Nanobody substitutions at the LAMTOR2 interface

A phenylalanine on a helix, beside a strand available for backbone pairing, marks this site on Ragulator complex protein LAMTOR2 from Strongyloidoidea. The binder is a nanobody. Every structure here, and every gain or loss of binding, is a computational estimate rather than a measurement.

Target sequence: MLRTRQLNKFMNMIVGPEIQGAYLYTEEGNCHAKVGPKADNVSAAVCSSLASSIFEAFERTVSRESLTEFHLECDDTIILATQILNFILVIQGQPNAPIGLIRSKLHTFAEKLKEPLSYVILKDQ

Starting nanobody: QLQLVESGGGLVQAGGSMRLSCAASRNIANYAVGWHRQAPGKQRELVAKILKGISGYADSVKGRFTISRDNTKNTVYLQMNSLKVEDTAVYYCAAVGEGSDIDYWGQGTQVTVSS

Structure prediction before any mutation:
Amino acid sequence: MLRTRQLNKFMNMIVGPEIQGAYLYTEEGNCHAKVGPKADNVSAAVCSSLASSIFEAFERTVSRESLTEFHLECDDTIILATQILNFILVIQGQPNAPIGLIRSKLHTFAEKLKEPLSYVILKDQ
Amino acid sequence: QLQLVESGGGLVQAGGSMRLSCAASRNIANYAVGWHRQAPGKQRELVAKILKGISGYADSVKGRFTISRDNTKNTVYLQMNSLKVEDTAVYYCAAVGEGSDIDYWGQGTQVTVSS
């Protein structure tokens, strides 16, 4: 589909000195895009660990409000994820990177991705 | 029995910052710990939650609030930045042991954000 190439272009704009990988998943865990220098080396392990961690971390809540942003801190990487429509944008940062800067970049690109992803929703069922 | 005591609340101007603390009476490394808030006339809502190295945030506070844990002090923190009047509420710390149905709650700390 023509949009796959445009999606990868958008995703590549996220990658930089602080951000080594970016990934886009559906809520079911299907990976729709992955970019960055570490994407091929760690993407499967990151995908599985992140999906499992997201669902387990939020199953025990006493309120009705859903959590939509997640941070995972590991010894050799920082993973931030946020929900965009029915997608999850995940970015993988360097462990020493300023988390506030990475978090700000996540939010900026999440906002930029909303419109392009609204055209994909009708086809990812 | 697990006891939770919140502290750090008070009055702050909009745009300001504040850090809440939730001190536990014993080790909580295996507990999921969450911050909840209840504004006057509103339902209590989950704001942020931490379990081991994973933290999560409600849409209303993402980008502004950070939850963290210091297991050596049995304490969970909520750093609140860029505070808005809408953040005014009583903030409660709650903990649930992994695989447990039993919730433990603190008594709450008032946060008031003035314009």

Numbering runs sequentially along each chain and follows no antibody scheme. In the binder's CDR2, Gly53, Ser55 and Tyr57 form backbone hydrogen bonds with the target strand from Thr68 to Glu73, while binder Lys49 rests against the target's helical Phe58. Each mutant is compared with the working design, the best so far, which begins as this nanobody.

Are G53R and I54L, both in CDR2, likely to strengthen binding?

Result: Yes, the predicted gain is large. Binder Arg53 keeps the backbone bond to target Glu73 and adds packing against it, bringing a positive charge to an acidic spot. Binder Ile54 packs only against target Leu72, whereas leucine also reaches the target's Ile54, Phe58 and Phe70, apparently fitting this hydrophobic patch better. Either substitution could account for the gain, and both enter the working design.

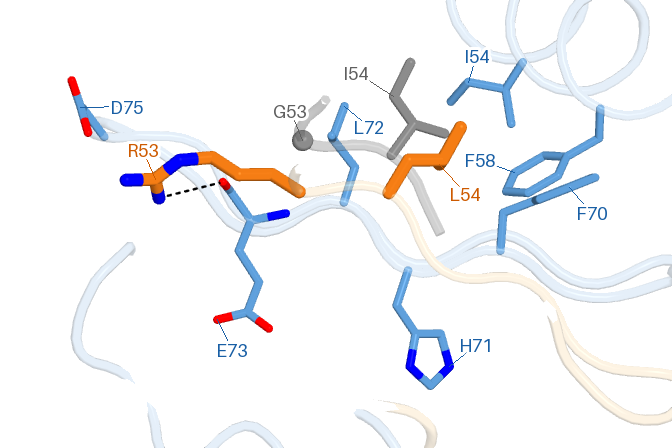
I54L and G53R, with old side chains in gray and new ones in orange, near target Ile54, Phe58, Phe70, Leu72 and Glu73 in blue. In every panel, a dashed line is a polar contact in that particular model; the text goes by what most predictions agree on, which may be fewer bonds.

If the working design acquires K49L and L54Q, which way would binding move?

Result: Sharply downward, most likely, and no reliable bound arrangement emerges. In CDR2, Lys49 lies against target Phe58 and hydrogen-bonds to target Thr61, a bond that leucine's side chain cannot make. Glutamine at binder position 54 would put a polar amide in the hydrophobic patch.

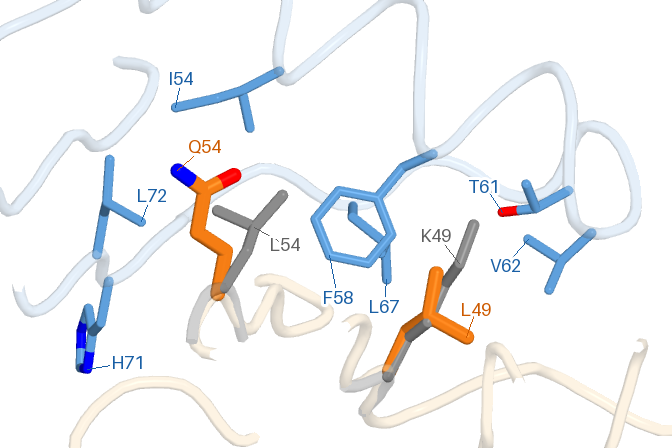
L54Q and K49L, overlaid on the working design's pose, near target Ile54, Phe58, Thr61 and Leu72.

What do L54Y and Y57A do to the interaction with the target?

Result: They are predicted to loosen it greatly, leaving the binder's placement uncertain. Tyrosine may be too bulky for the space binder Leu54 fills, and alanine removes the ring that binder Tyr57 lays against target His71.

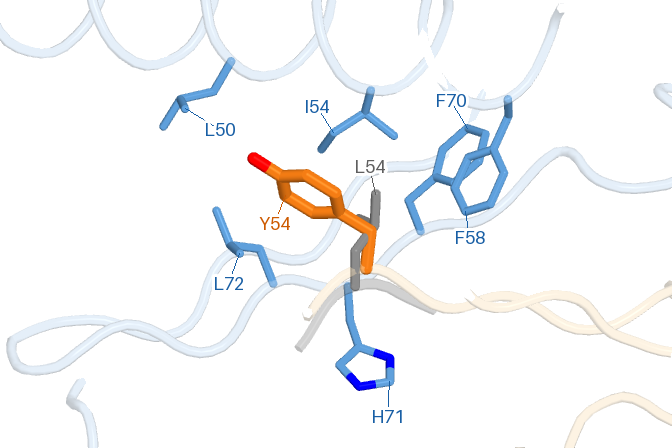
L54Y among target Ile54, Phe58, Phe70 and Leu72.

Can I order the mutant with R53G and L54Q without worrying about losing binding?

Result: No, binding likely drops. Binder Gly53 retains the backbone bond to target Glu73 but loses the packing. Binder Gln54 still meets target Phe58 and Leu72 but gives up target Ile54 and Phe70. New contacts, from binder Lys49 to target Thr61 and from binder Tyr57 to target Arg103, apparently fail to compensate.

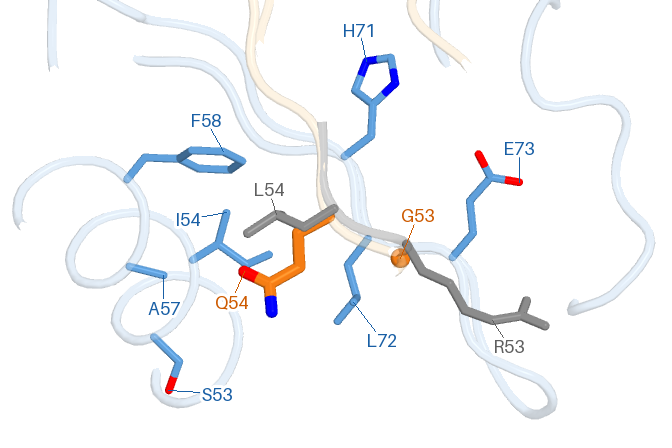
L54Q and R53G beside target Ile54, Phe58, Leu72 and Glu73.

Is binding stronger or weaker with I28V and R53G?

Result: Much weaker, by prediction. Binder position 28, in CDR1, has no lasting contact with the target as either residue. Glycine at binder position 53 again loses the packing against target Glu73 while keeping the backbone bond. These contacts do not explain why the drop is so large.

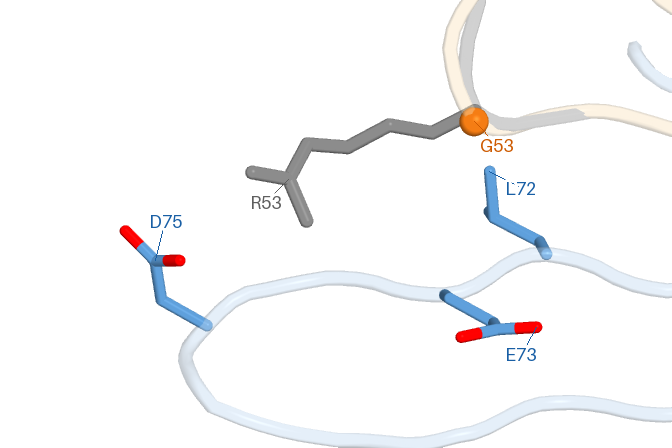
R53G next to target Leu72, Glu73 and Asp75.

Would G56Y and Y57W strengthen the binder's grip?

Result: No, the computed grip is far weaker, with no dependable model of the complex. Gly56 in CDR2 just grazes target Phe58, Leu67, Glu69 and Phe70, so there may be no room for a tyrosine. A larger ring at binder position 57 could also disturb the backbone pairing with target Thr68 and Glu69.

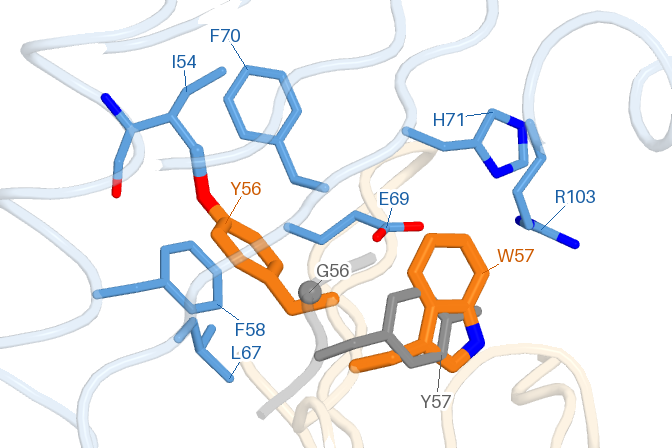
Y57W and G56Y near target Phe58, Leu67, Glu69, Phe70 and His71.

Are K49D and R53E likely to strengthen binding?

Result: No, they probably weaken it severely, and the binder finds no convincing position. Both turn a positive side chain negative. Binder Glu53 would face target Glu73 and Asp75, where repulsion is plausible, and binder Asp49 may be too short to replace lysine against target Phe58 and Thr61.

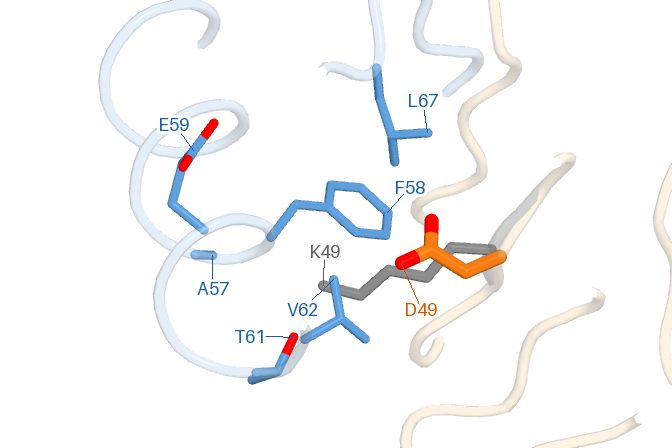
K49D, overlaid on the working design's pose, beside target Phe58, Glu59 and Thr61.

Suppose the working design takes on L54H and S55D: where does binding go?

Result: Far downward, most likely, with the bound geometry unresolved. Histidine is more polar than leucine and may suit the hydrophobic patch poorly. Binder Ser55 pairs with target His71 through its backbone, and aspartate, which tends to disfavor strands, could unsettle that pairing.

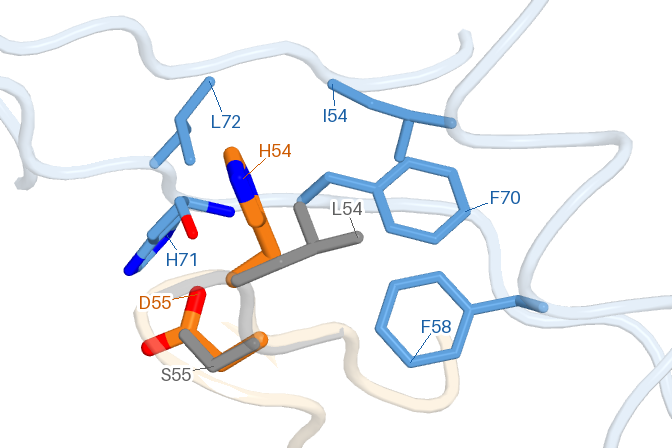
L54H and S55D, overlaid on the working design's pose, near target Phe58, Phe70, His71 and Leu72.

How do K49M and Y57H affect the interaction?

Result: They are expected to loosen it greatly, and no trustworthy complex appears. Methionine resembles the greasy stem of binder Lys49 but lacks the amine for bonding to target Thr61. Binder His57 would offer target His71 a smaller, more polar ring. Either change could be responsible.

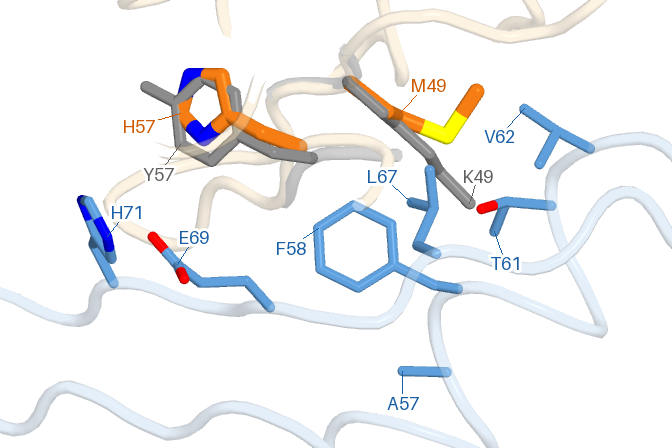
K49M and Y57H, overlaid on the working design's pose, near target Phe58, Thr61, Glu69 and His71.

Is it safe to order I50M with L54V if I want to keep binding?

Result: No, binding likely falls steeply, and the binder cannot be placed reliably. Valine is shorter than binder Leu54 and may not span the hydrophobic patch. Binder Ile50 makes no sustained target contact, so methionine there might act through the shape of CDR2.

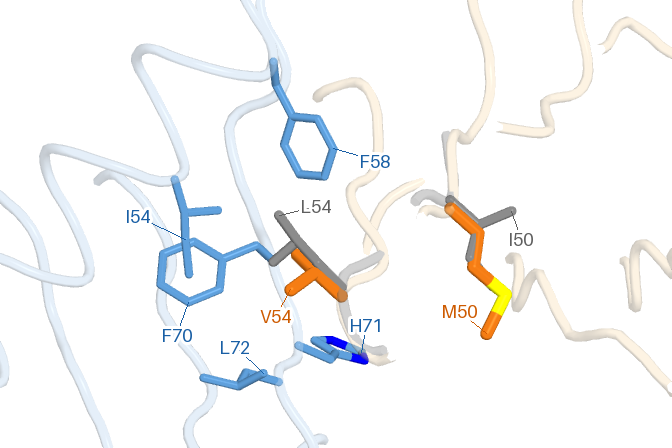
L54V and I50M with target Ile54, Phe58, Phe70 and Leu72.

Which word fits binding with K49T and A58P, stronger or weaker?

Result: Weaker, by a wide predicted margin. Binder Thr49 packs against target Thr61 and Leu67, losing lysine's hydrogen bond and its contact with target Phe58. Binder Pro58 settles against target Ser66, which alanine only brushes. Binder Asp59 gains a backbone bond to target Thr68, but binder Leu54 leaves target Phe58, and binder Lys62 loses its bonds to target Thr68 and Thr82. This suggests a wider shift of the interface.

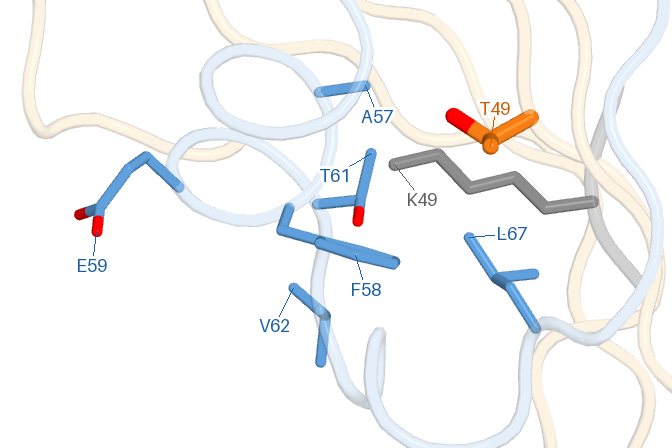
K49T beside target Phe58, Thr61 and Leu67.

Would L54F and Y57F give the binder a firmer hold?

Result: No, the modelled hold is much weaker, without a clear binding mode. Phenylalanine is hydrophobic, but its rigid ring may crowd the patch that binder Leu54 occupies. At binder position 57, only the hydroxyl goes from the ring facing target His71. This mutant cannot separate the two effects.

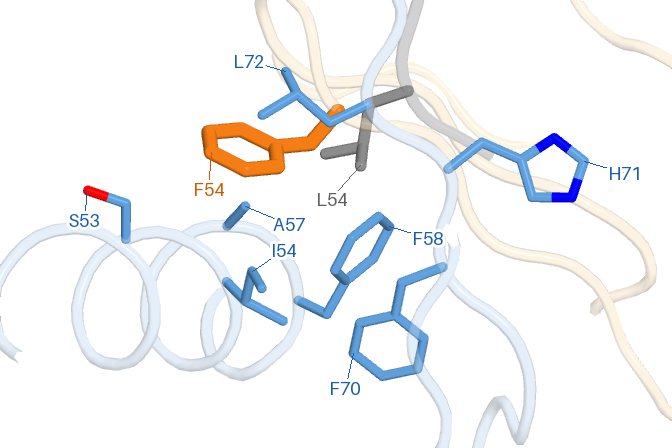
L54F among target Ile54, Phe58, Phe70 and Leu72.

Is L51A together with R53G likely to improve binding?

Result: No, it probably weakens it greatly. Neither leucine nor alanine at CDR2 position 51 steadily touches the target, and binder Gly53 keeps only the backbone bond to target Glu73. Every mutant carrying R53G fares worse, which suggests that arginine's packing matters, though that substitution never appears alone.

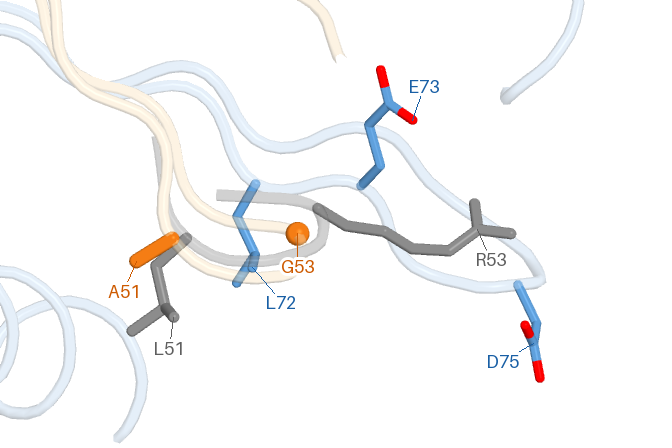
R53G and L51A near target Leu72, Glu73 and Asp75.

With K49R and Y57N added to the working design, which direction would binding take?

Result: Steeply downward, most likely, and the docking is left uncertain. Arginine preserves the charge of binder Lys49, but its broader tip may fit differently by target Phe58 and Thr61. Binder Asn57 has no ring to set against target His71.

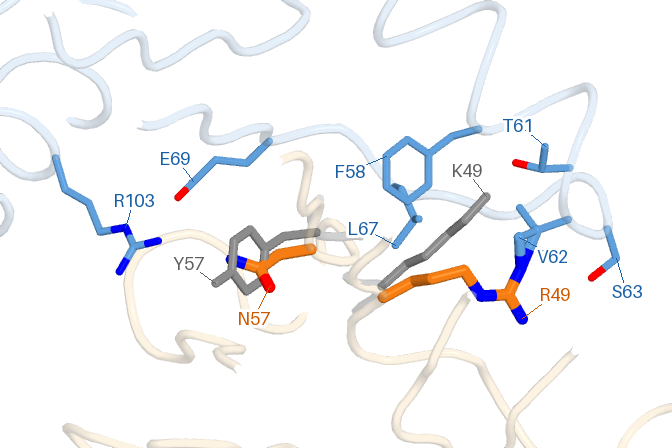
Y57N and K49R near target Phe58, Thr61, Glu69 and Arg103.

What happens to the interaction with Y57F and G97P?

Result: It is predicted to tighten. Binder Phe57 keeps the backbone bonds to target Thr68 and Glu69 and the contact with target His71, and now packs against Glu69 too. Binder Asp59 gains a backbone bond to target Thr68, while binder Thr66 trades its hydrogen bond to target Arg103 for packing. Position 97, in CDR3, has no steady target contact before or after, though proline could stiffen the loop. Neither substitution can take sole credit, and both join the working design. Since Y57F is tolerated here, L54F becomes the likelier culprit in their earlier pairing.

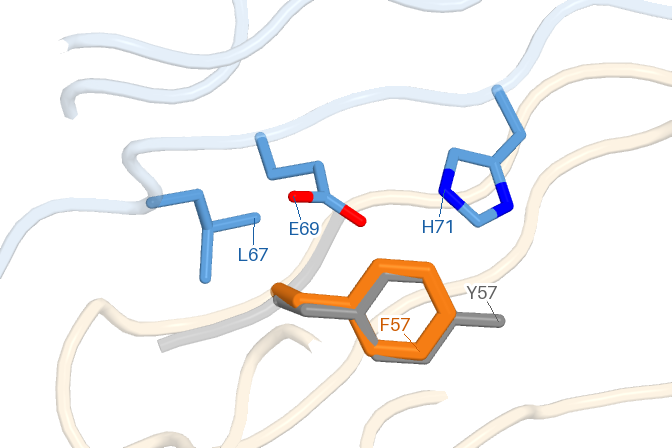
Y57F beside target Leu67, Glu69 and His71.

Can I order L54I with S55T and expect binding to hold?

Result: No, binding likely drops. Binder Thr55 preserves the backbone bond to target His71. Binder Ile54 still meets the target's Ile54, Phe58 and Leu72 but loses its Phe70, perhaps because isoleucine branches closer to the backbone than leucine. Neither substitution is kept.

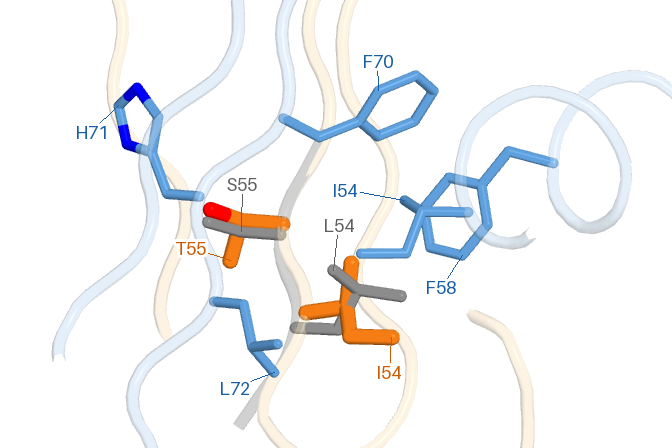
L54I and S55T near target Ile54, Phe58, Phe70, His71 and Leu72.

The best design overall carries G53R, I54L, Y57F and G97P, and is predicted to bind far better than the start.

Final nanobody: QLQLVESGGGLVQAGGSMRLSCAASRNIANYAVGWHRQAPGKQRELVAKILKRLSGFADSVKGRFTISRDNTKNTVYLQMNSLKVEDTAVYYCAAVPEGSDIDYWGQGTQVTVSS

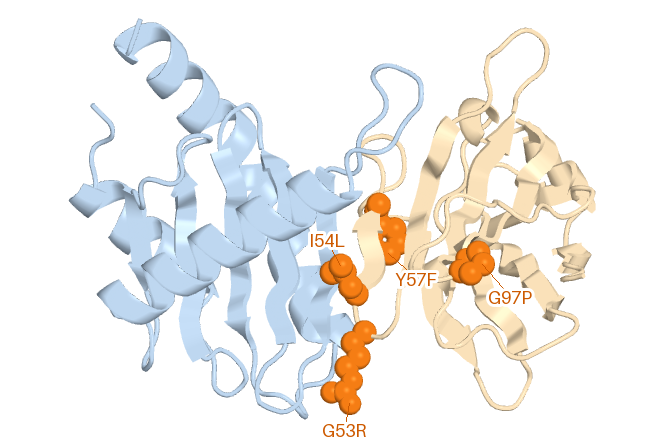
The whole final complex, with the target in pale blue, the binder in pale orange and side chains that differ from the start as orange spheres.

What does this target want from a binder?

The predictions favor a CDR2 that pairs its backbone with the target strand through binder positions 53, 55 and 57. They favor arginine at 53, which in the final model packs against target Glu73 and forms a salt bridge with target Asp75, and leucine at 54 for the target patch of Ile54, Phe58, Phe70 and Leu72. The preferred binder continues with small residues, Ser55 and Gly56, then a phenyl ring at 57 against target Glu69 and His71, accompanied by Pro97 in CDR3. Framework Asp59 and Lys62 add hydrogen bonds around target Thr68.

The predictions also favor keeping binder Lys49, since every mutant replacing it fares much worse, although it is not among the final model's main contacts. They argue against polar, aromatic or beta-branched residues at binder position 54, glycine or an acid at 53, and added bulk at 56 and 57. Because the substitutions all come in pairs, each single-position preference remains an inference.